# A nanobody against a Muribaculaceae DUF1893 protein

The surface covered by this nanobody lay mostly in the C-terminal part of its target, a DUF1893 domain-containing protein from Muribaculaceae. It comprised two helical stretches, the polar loop leading into them, and a short basic segment from earlier in the chain.

Target sequence: MNRLVELLHDSGATLVVESRGEVMTFTSRGVKDLFELYTNHRELLQGARVADKVTGAGAAALMALGGVAEYHTDVISEKALSLLDRSGVAGMAEKVVPYIINRAGTGQCPLESLIGDIDNLEEIYDVIVGFMDSLCP

Starting binder: QLQLVESGGGLVQAGGSMRLSCAASGSVENYVFGWHRQAPGKQRELVAAILNSLTGYDDSVKGRFTISRDNTKNTVYLQMNSLKVEDTAVYYCARYSYDEDYPQYWGQGTQVTVSS

Predicted structure:
Amino acid sequence: MNRLVELLHDSGATLVVESRGEVMTFTSRGVKDLFELYTNHRELLQGARVADKVTGAGAAALMALGGVAEYHTDVISEKALSLLDRSGVAGMAEKVVPYIINRAGTGQCPLESLIGDIDNLEEIYDVIVGFMDSLCP
Amino acid sequence: QLQLVESGGGLVQAGGSMRLSCAASGSVENYVFGWHRQAPGKQRELVAAILNSLTGYDDSVKGRFTISRDNTKNTVYLQMNSLKVEDTAVYYCARYSYDEDYPQYWGQGTQVTVSS
């Protein structure tokens, strides 16, 4: 895990995934890279080790649904931590916050708000699908 | 060039109700819309979000505020009930874009003032 965290911080990545002896780095915002992995390359998430910068409820749900074995994150929301704990995904966070605030500081991330109190991972996935469809032209 | 125009703000007594409207110059269907507010000296905050039938609320307004839309009028609404003095702010309608974690389009804002 320490190697993945060092790579996350040194490379300008937002997400680092180790799967099947391969290390992958990503730079997208929000859940985009995890969503792509889960929907099109799900086998890469099964048993993976993940280092993330900011983990909201959407990212936590995708890690759990994908069968991620271990995570490290710099910042996690209380909802995301609860989802990972209930799903048995092992890991640690440097900082726990009540909710994820957008980069502009204009309030809660809209995906976090749309997920709200939903606990069922499949229902959360459906929200993510709708959210990603609305953002992609 | 999407345009968003808010209306319906004004002065209201605490405990009262008010409905804000956001008229869009384009479709509101299949886009994430949010109502944001900014109180004096504070940061702008997301109050409510809508994506088609999905809605989400900040904890401070849950149960009191309702976001909705009318696709035929290209309008997004915010129904505010049981208003409190702390709800006093400028309210902005916003539409999100896929390449940003914040809204790409903002309205001009409408003032809501709640008096005790």

All structures and binding effects were computed, and none was tested experimentally. Residues were numbered sequentially along each chain, without an antibody numbering scheme. Each variant was made from the baseline, the best design up to that point.

## CDR2 and the target's helices

The predicted effect of A49F with S97V on binding was negative. The changes put an aromatic ring in CDR2 and a branched hydrophobic side chain in CDR3. Neither this variant nor the start could be placed reliably on the target, so no contacts explained the result. The start remained the baseline.

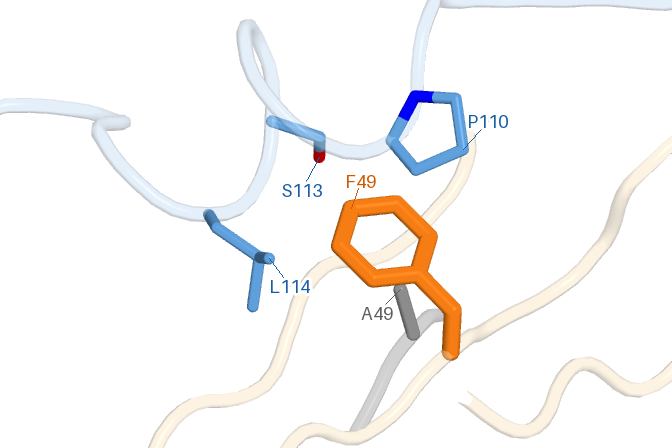
The binder's A49F change, with the old side chain in gray, the new one in orange, and target Pro110, Ser113 and Leu114 in blue. In every panel, a dashed line is a polar contact in that particular model; the text counts only contacts that most of the models share.

With L54R and Y57I, both in CDR2, the modeled association was favored over the baseline. The binder now took a defined position, with Arg54 resting against target Val127 and Ile57 grazing target Ser113. Arginine can lay its long stem on a hydrophobic surface while its charged tip stays exposed, which may have suited this helix, although neither change was tested alone. Both were carried forward.

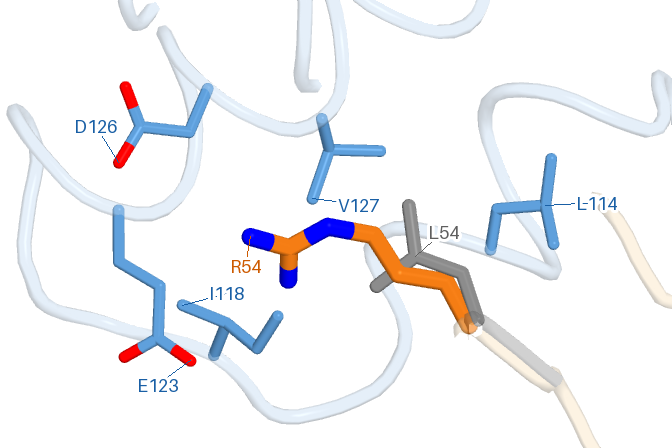
The binder's L54R change near target Leu114, Glu123, Asp126 and Val127.

## CDR3 and the neighboring loops

For Y102S in CDR3, binding was expected to hold. Binder Tyr102 had lain against Asn102 and Ala104 of the target's loop. Serine kept the first contact and formed a hydrogen bond to the Ala104 backbone, perhaps compensating for the missing ring. The baseline kept its tyrosine.

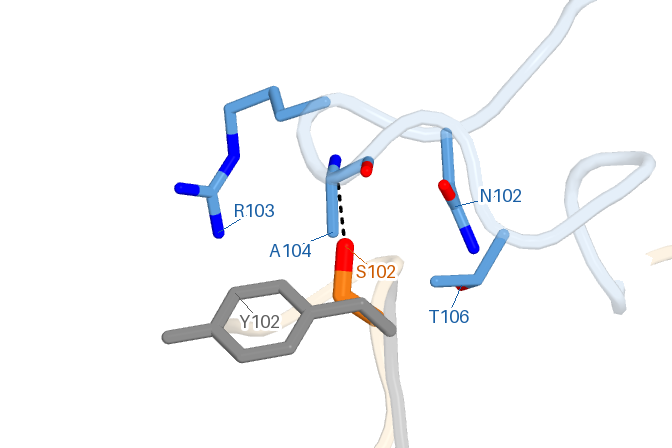
The binder's Y102S change beside target Asn102, Arg103, Ala104 and Thr106.

In the variant with G56L and Y96V, predicted binding deteriorated sharply. Gly56 in CDR2 had brushed target Ser113 and Leu114, while Tyr96 in CDR3 had leaned on target Pro110. The variant had no dependable placement. Crowding at the glycine, loss of the ring against proline, or both could have been responsible.

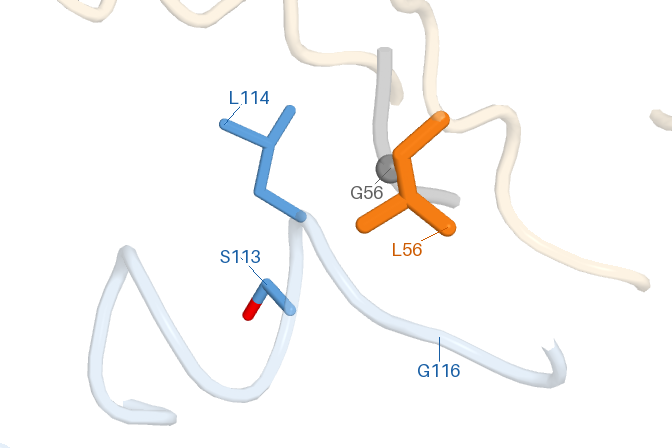
The binder's G56L change near target Ser113, Leu114 and Gly116.

The binder carrying L51P and I57Y fell far short of the baseline in modeled binding. Leu51 in CDR2 had nestled among target Leu114, Gly130, Phe131 and Ser134, spanning both helices, whereas Ile57 had only skimmed target Ser113. No clear binding arrangement remained. Proline may have removed that packing and constrained the backbone, but its effect could not be separated from the return to Tyr57.

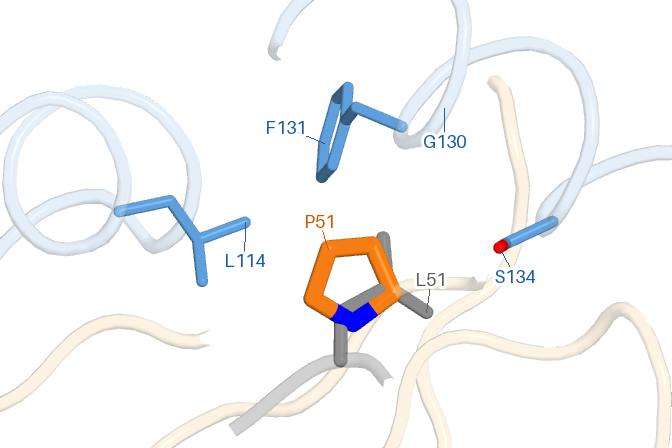
The binder's L51P change with target Leu114, Gly130, Phe131 and Ser134.

The computed effect of Y98F on binding was neutral. Without its hydroxyl, this CDR3 ring moved from target Leu135 to Met132 and Cys136, and binder Tyr31 took up a contact with Leu135. One set of largely nonpolar contacts apparently substituted for another. The change was not kept.

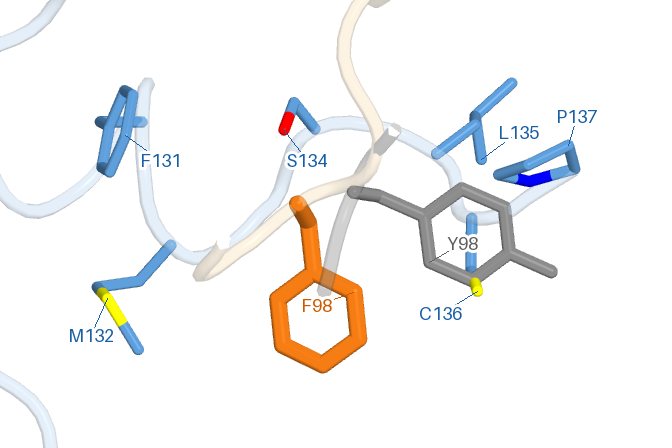
The binder's Y98F change near target Met132, Leu135 and Cys136.

With L51W and T55F, the predicted association was strongly disfavored relative to the baseline. Binder Leu51 had fitted between the target's helices, and Thr55 had lightly touched target Ser113 and Leu114. With two large rings in CDR2, the binder's position became uncertain. Excess bulk was a plausible cause, though neither ring could be singled out.

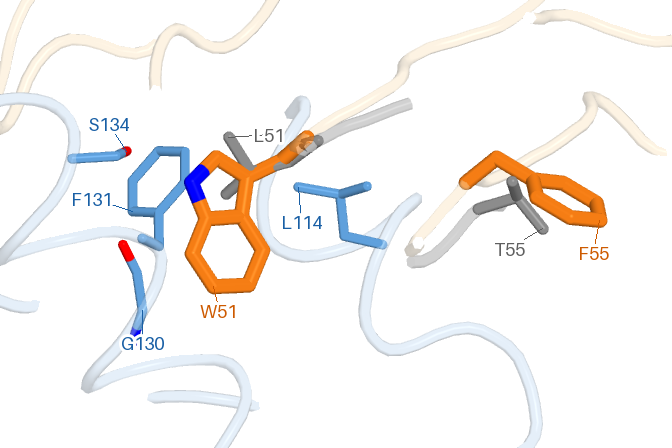
The binder's L51W and T55F changes with target Leu114, Gly130, Phe131 and Ser134.

For G56Y alone, binding was expected to fall steeply. The glycine's glancing contact with target Ser113 and Leu114 gave way to a complex that could not be modeled with confidence. Glycine has no side chain and permits backbone angles that other residues resist, so tyrosine may have crowded the helix or distorted CDR2.

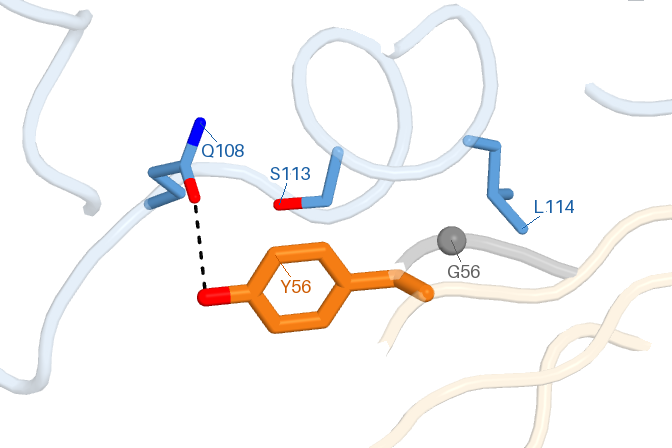
The binder's G56Y change near target Gln108, Ser113 and Leu114.

In the variant with N30L and D99F, modeled binding deteriorated. Asn30 in CDR1 had just reached target Ser134, and Asp99 in CDR3 had grazed target Lys32 and Leu135. The variant had no well-defined position. Hydrophobic side chains may have been ill suited to these peripheral sites, and a negative charge near lysine was lost, but such faint contacts explained little.

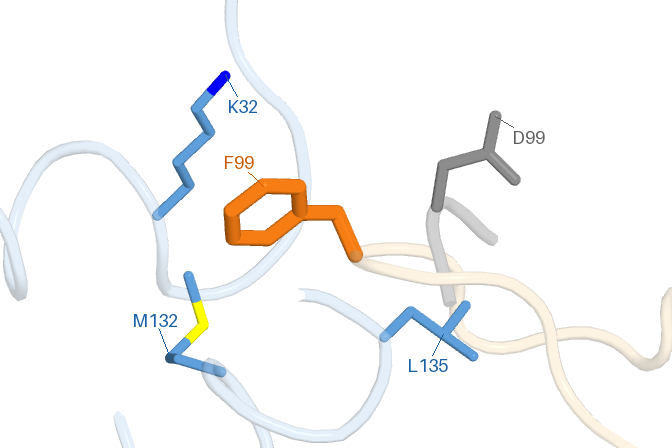
The binder's D99F change near target Lys32, Met132 and Leu135.

The binder carrying T55S and G56N greatly underperformed the baseline in predicted binding. Both original CDR2 residues had brushed target Ser113 and Leu114, and their replacements left no trustworthy model of the interface. Serine was a conservative substitute for threonine, so suspicion fell on the loss of glycine, though this pair did not isolate it.

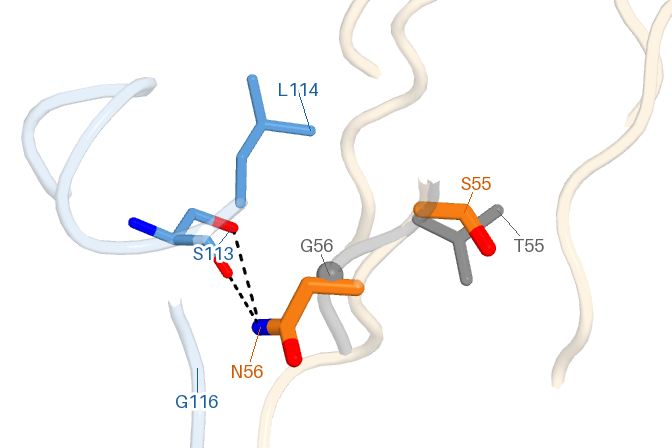
The binder's G56N and T55S changes near target Ser113, Leu114 and Gly116.

The modeled effect of Y96G with Y98F on binding was negative. Binder Tyr96 had covered target Pro110 and Tyr98 had met target Leu135, but the variant's contacts could not be assigned reliably. Because Y98F alone had been neutral, Y96G was the likelier cause. Glycine removed a ring well suited to proline's nonpolar face and may also have loosened CDR3.

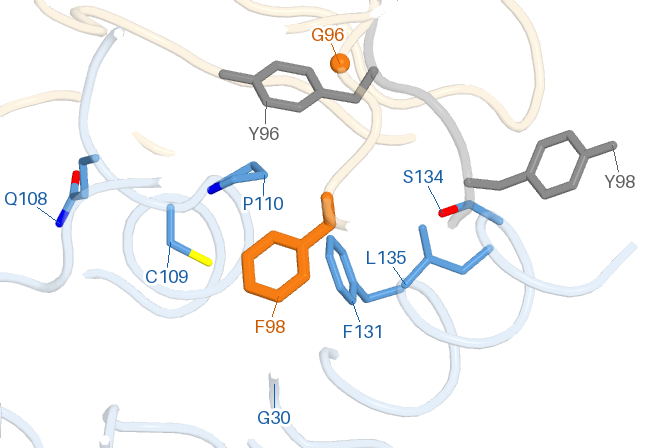
The binder's Y98F and Y96G changes, laid onto the earlier design's pose, with target Pro110, Phe131, Ser134 and Leu135.

With G56L alone, the computed association was strongly disfavored. The light contact of binder Gly56 with target Ser113 and Leu114 again gave way to an uncertain placement. This change was therefore enough for a large predicted loss without Y96V. Aliphatic, aromatic and polar replacements had all appeared in much poorer variants, suggesting a need for glycine's size or flexibility. The baseline still carried only L54R and Y57I.

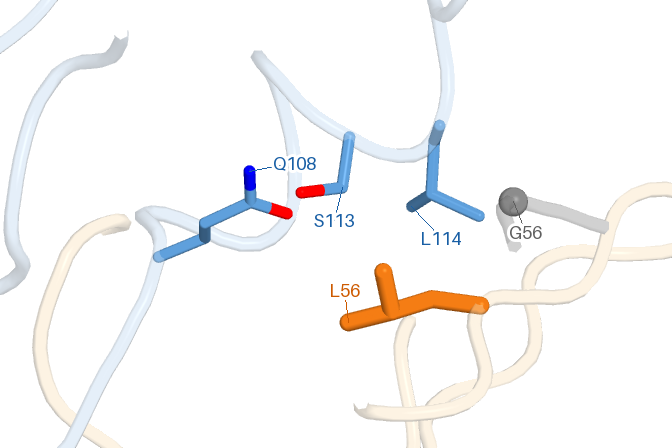
The binder's G56L change near target Gln108, Ser113 and Leu114.

## CDR3 between the basic segment and the C-terminus

For D101N, binding was expected to rise. Binder Asp101 had pressed against target Asn102 and Cys109, whereas asparagine touched these only lightly, along with Arg29, Gly30 and Thr106. Elsewhere, framework Leu46 shifted from target Gln108 to Pro110 and gained a backbone hydrogen bond with target Thr106. Binder Tyr98 traded its packing against target Leu135 for a hydrogen bond between their backbones, and binder Leu51 lost its packing with target Ser134. The benefit may have come from this wider resettling. D101N entered the baseline.

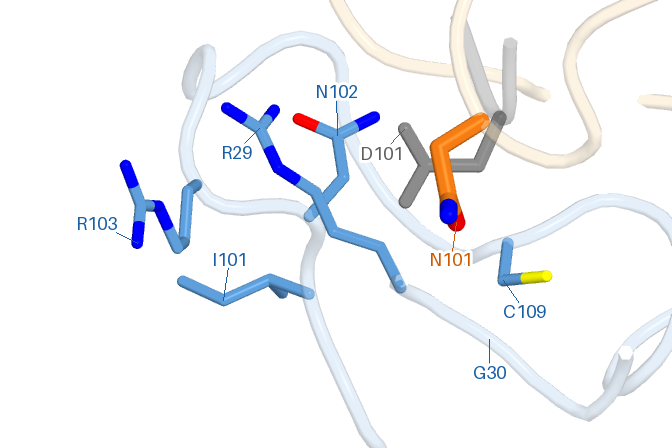
The binder's D101N change among target Arg29, Gly30, Asn102 and Cys109.

In the variant with S97D and N101E, predicted binding improved. Binder Glu101 formed a salt bridge with target Arg29, lay against target Asn102 and hydrogen-bonded to it through the backbone. Glutamate's extra methylene may have let it reach an arginine that the original aspartate had not engaged. Binder Asp97 skimmed target Ser134, Leu135 and Cys136, where serine had grazed only Leu135.

Binder Val32 also gained packing against target Pro110, as did Leu51 against target Phe131 and Ser134. The Tyr98 backbone bond disappeared, along with a contact between binder Glu100 and target Met132. The salt bridge offered an attractive explanation, but neither change was isolated. Both were carried forward.

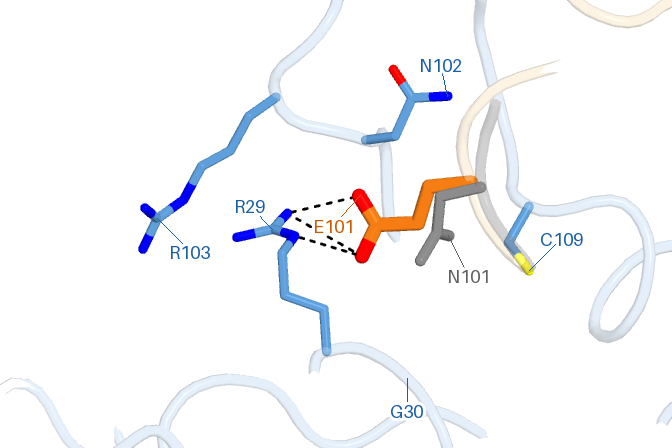
The binder's N101E change among target Arg29, Gly30, Asn102, Arg103 and Cys109.

The binder carrying Y96W and D97I roughly matched the baseline in modeled binding. Trp96 rested on target Pro110 as tyrosine had, and Ile97 replaced aspartate's faint contacts with packing against target Pro137. Binder Val32 gained target Leu114, while the Tyr98 backbone bond and the Glu100 contact with target Met132 returned. These additions brought no net gain. Unless the changes offset each other, position 96 accepted another aromatic ring and position 97 did not require a charge. Neither was kept.

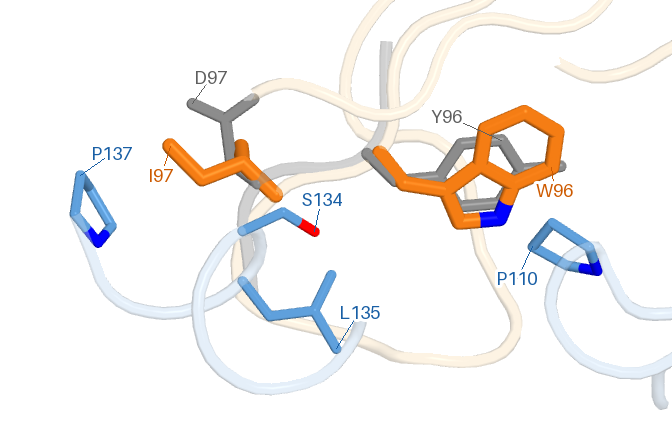
The binder's Y96W and D97I changes with target Pro110, Ser134, Leu135 and Pro137.

## The whole interface

The best design differed from the start by L54R, Y57I, S97D and D101E, the last by way of asparagine. Its predicted binding was far better than that of the start, and its interface was modeled with confidence.

Final binder: QLQLVESGGGLVQAGGSMRLSCAASGSVENYVFGWHRQAPGKQRELVAAILNSRTGIDDSVKGRFTISRDNTKNTVYLQMNSLKVEDTAVYYCARYDYDEEYPQYWGQGTQVTVSS

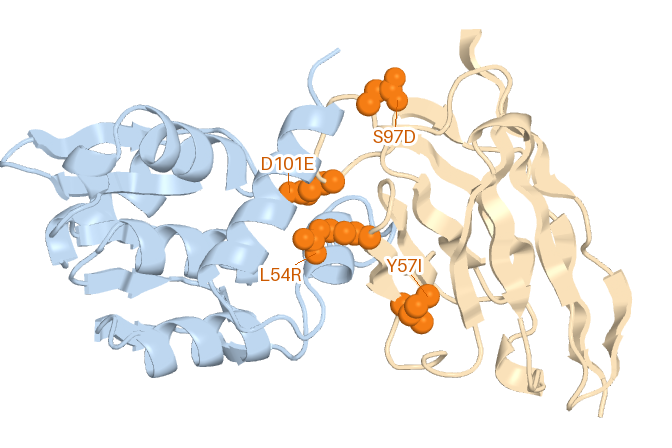
The final complex, with the target in pale blue, the binder in pale orange, and the side chains that differ from the start as orange spheres.

The predictions favored a hydrophobic center with polar contacts around it. Binder Leu51 spanned target Leu114, Gly130, Phe131 and Ser134, with binder Ala49 also against Leu114. Binder Val32, Leu46 and Tyr96 gathered around target Pro110. A medium-sized aliphatic side chain appeared to suit position 51, and an aromatic ring position 96.

Around this center, the favored design paired opposite charges: binder Arg54 with target Glu123, Lys62 with Asp117, and Glu101 with Arg29. Binder Glu100 hydrogen-bonded to the backbone of target Val31 and Lys32, while framework His36, Arg44 and Trp106 held the target's loop at Thr106 and Gly107. Binder positions 97, 98 and 102 seemed more permissive.

The clearest predicted preference was to keep Gly56, even though it scarcely touched the target. On the less direct evidence of paired changes, the predictions also argued against proline or tryptophan at binder position 51, small side chains at 96, and hydrophobic replacements at the peripheral positions 30 and 99.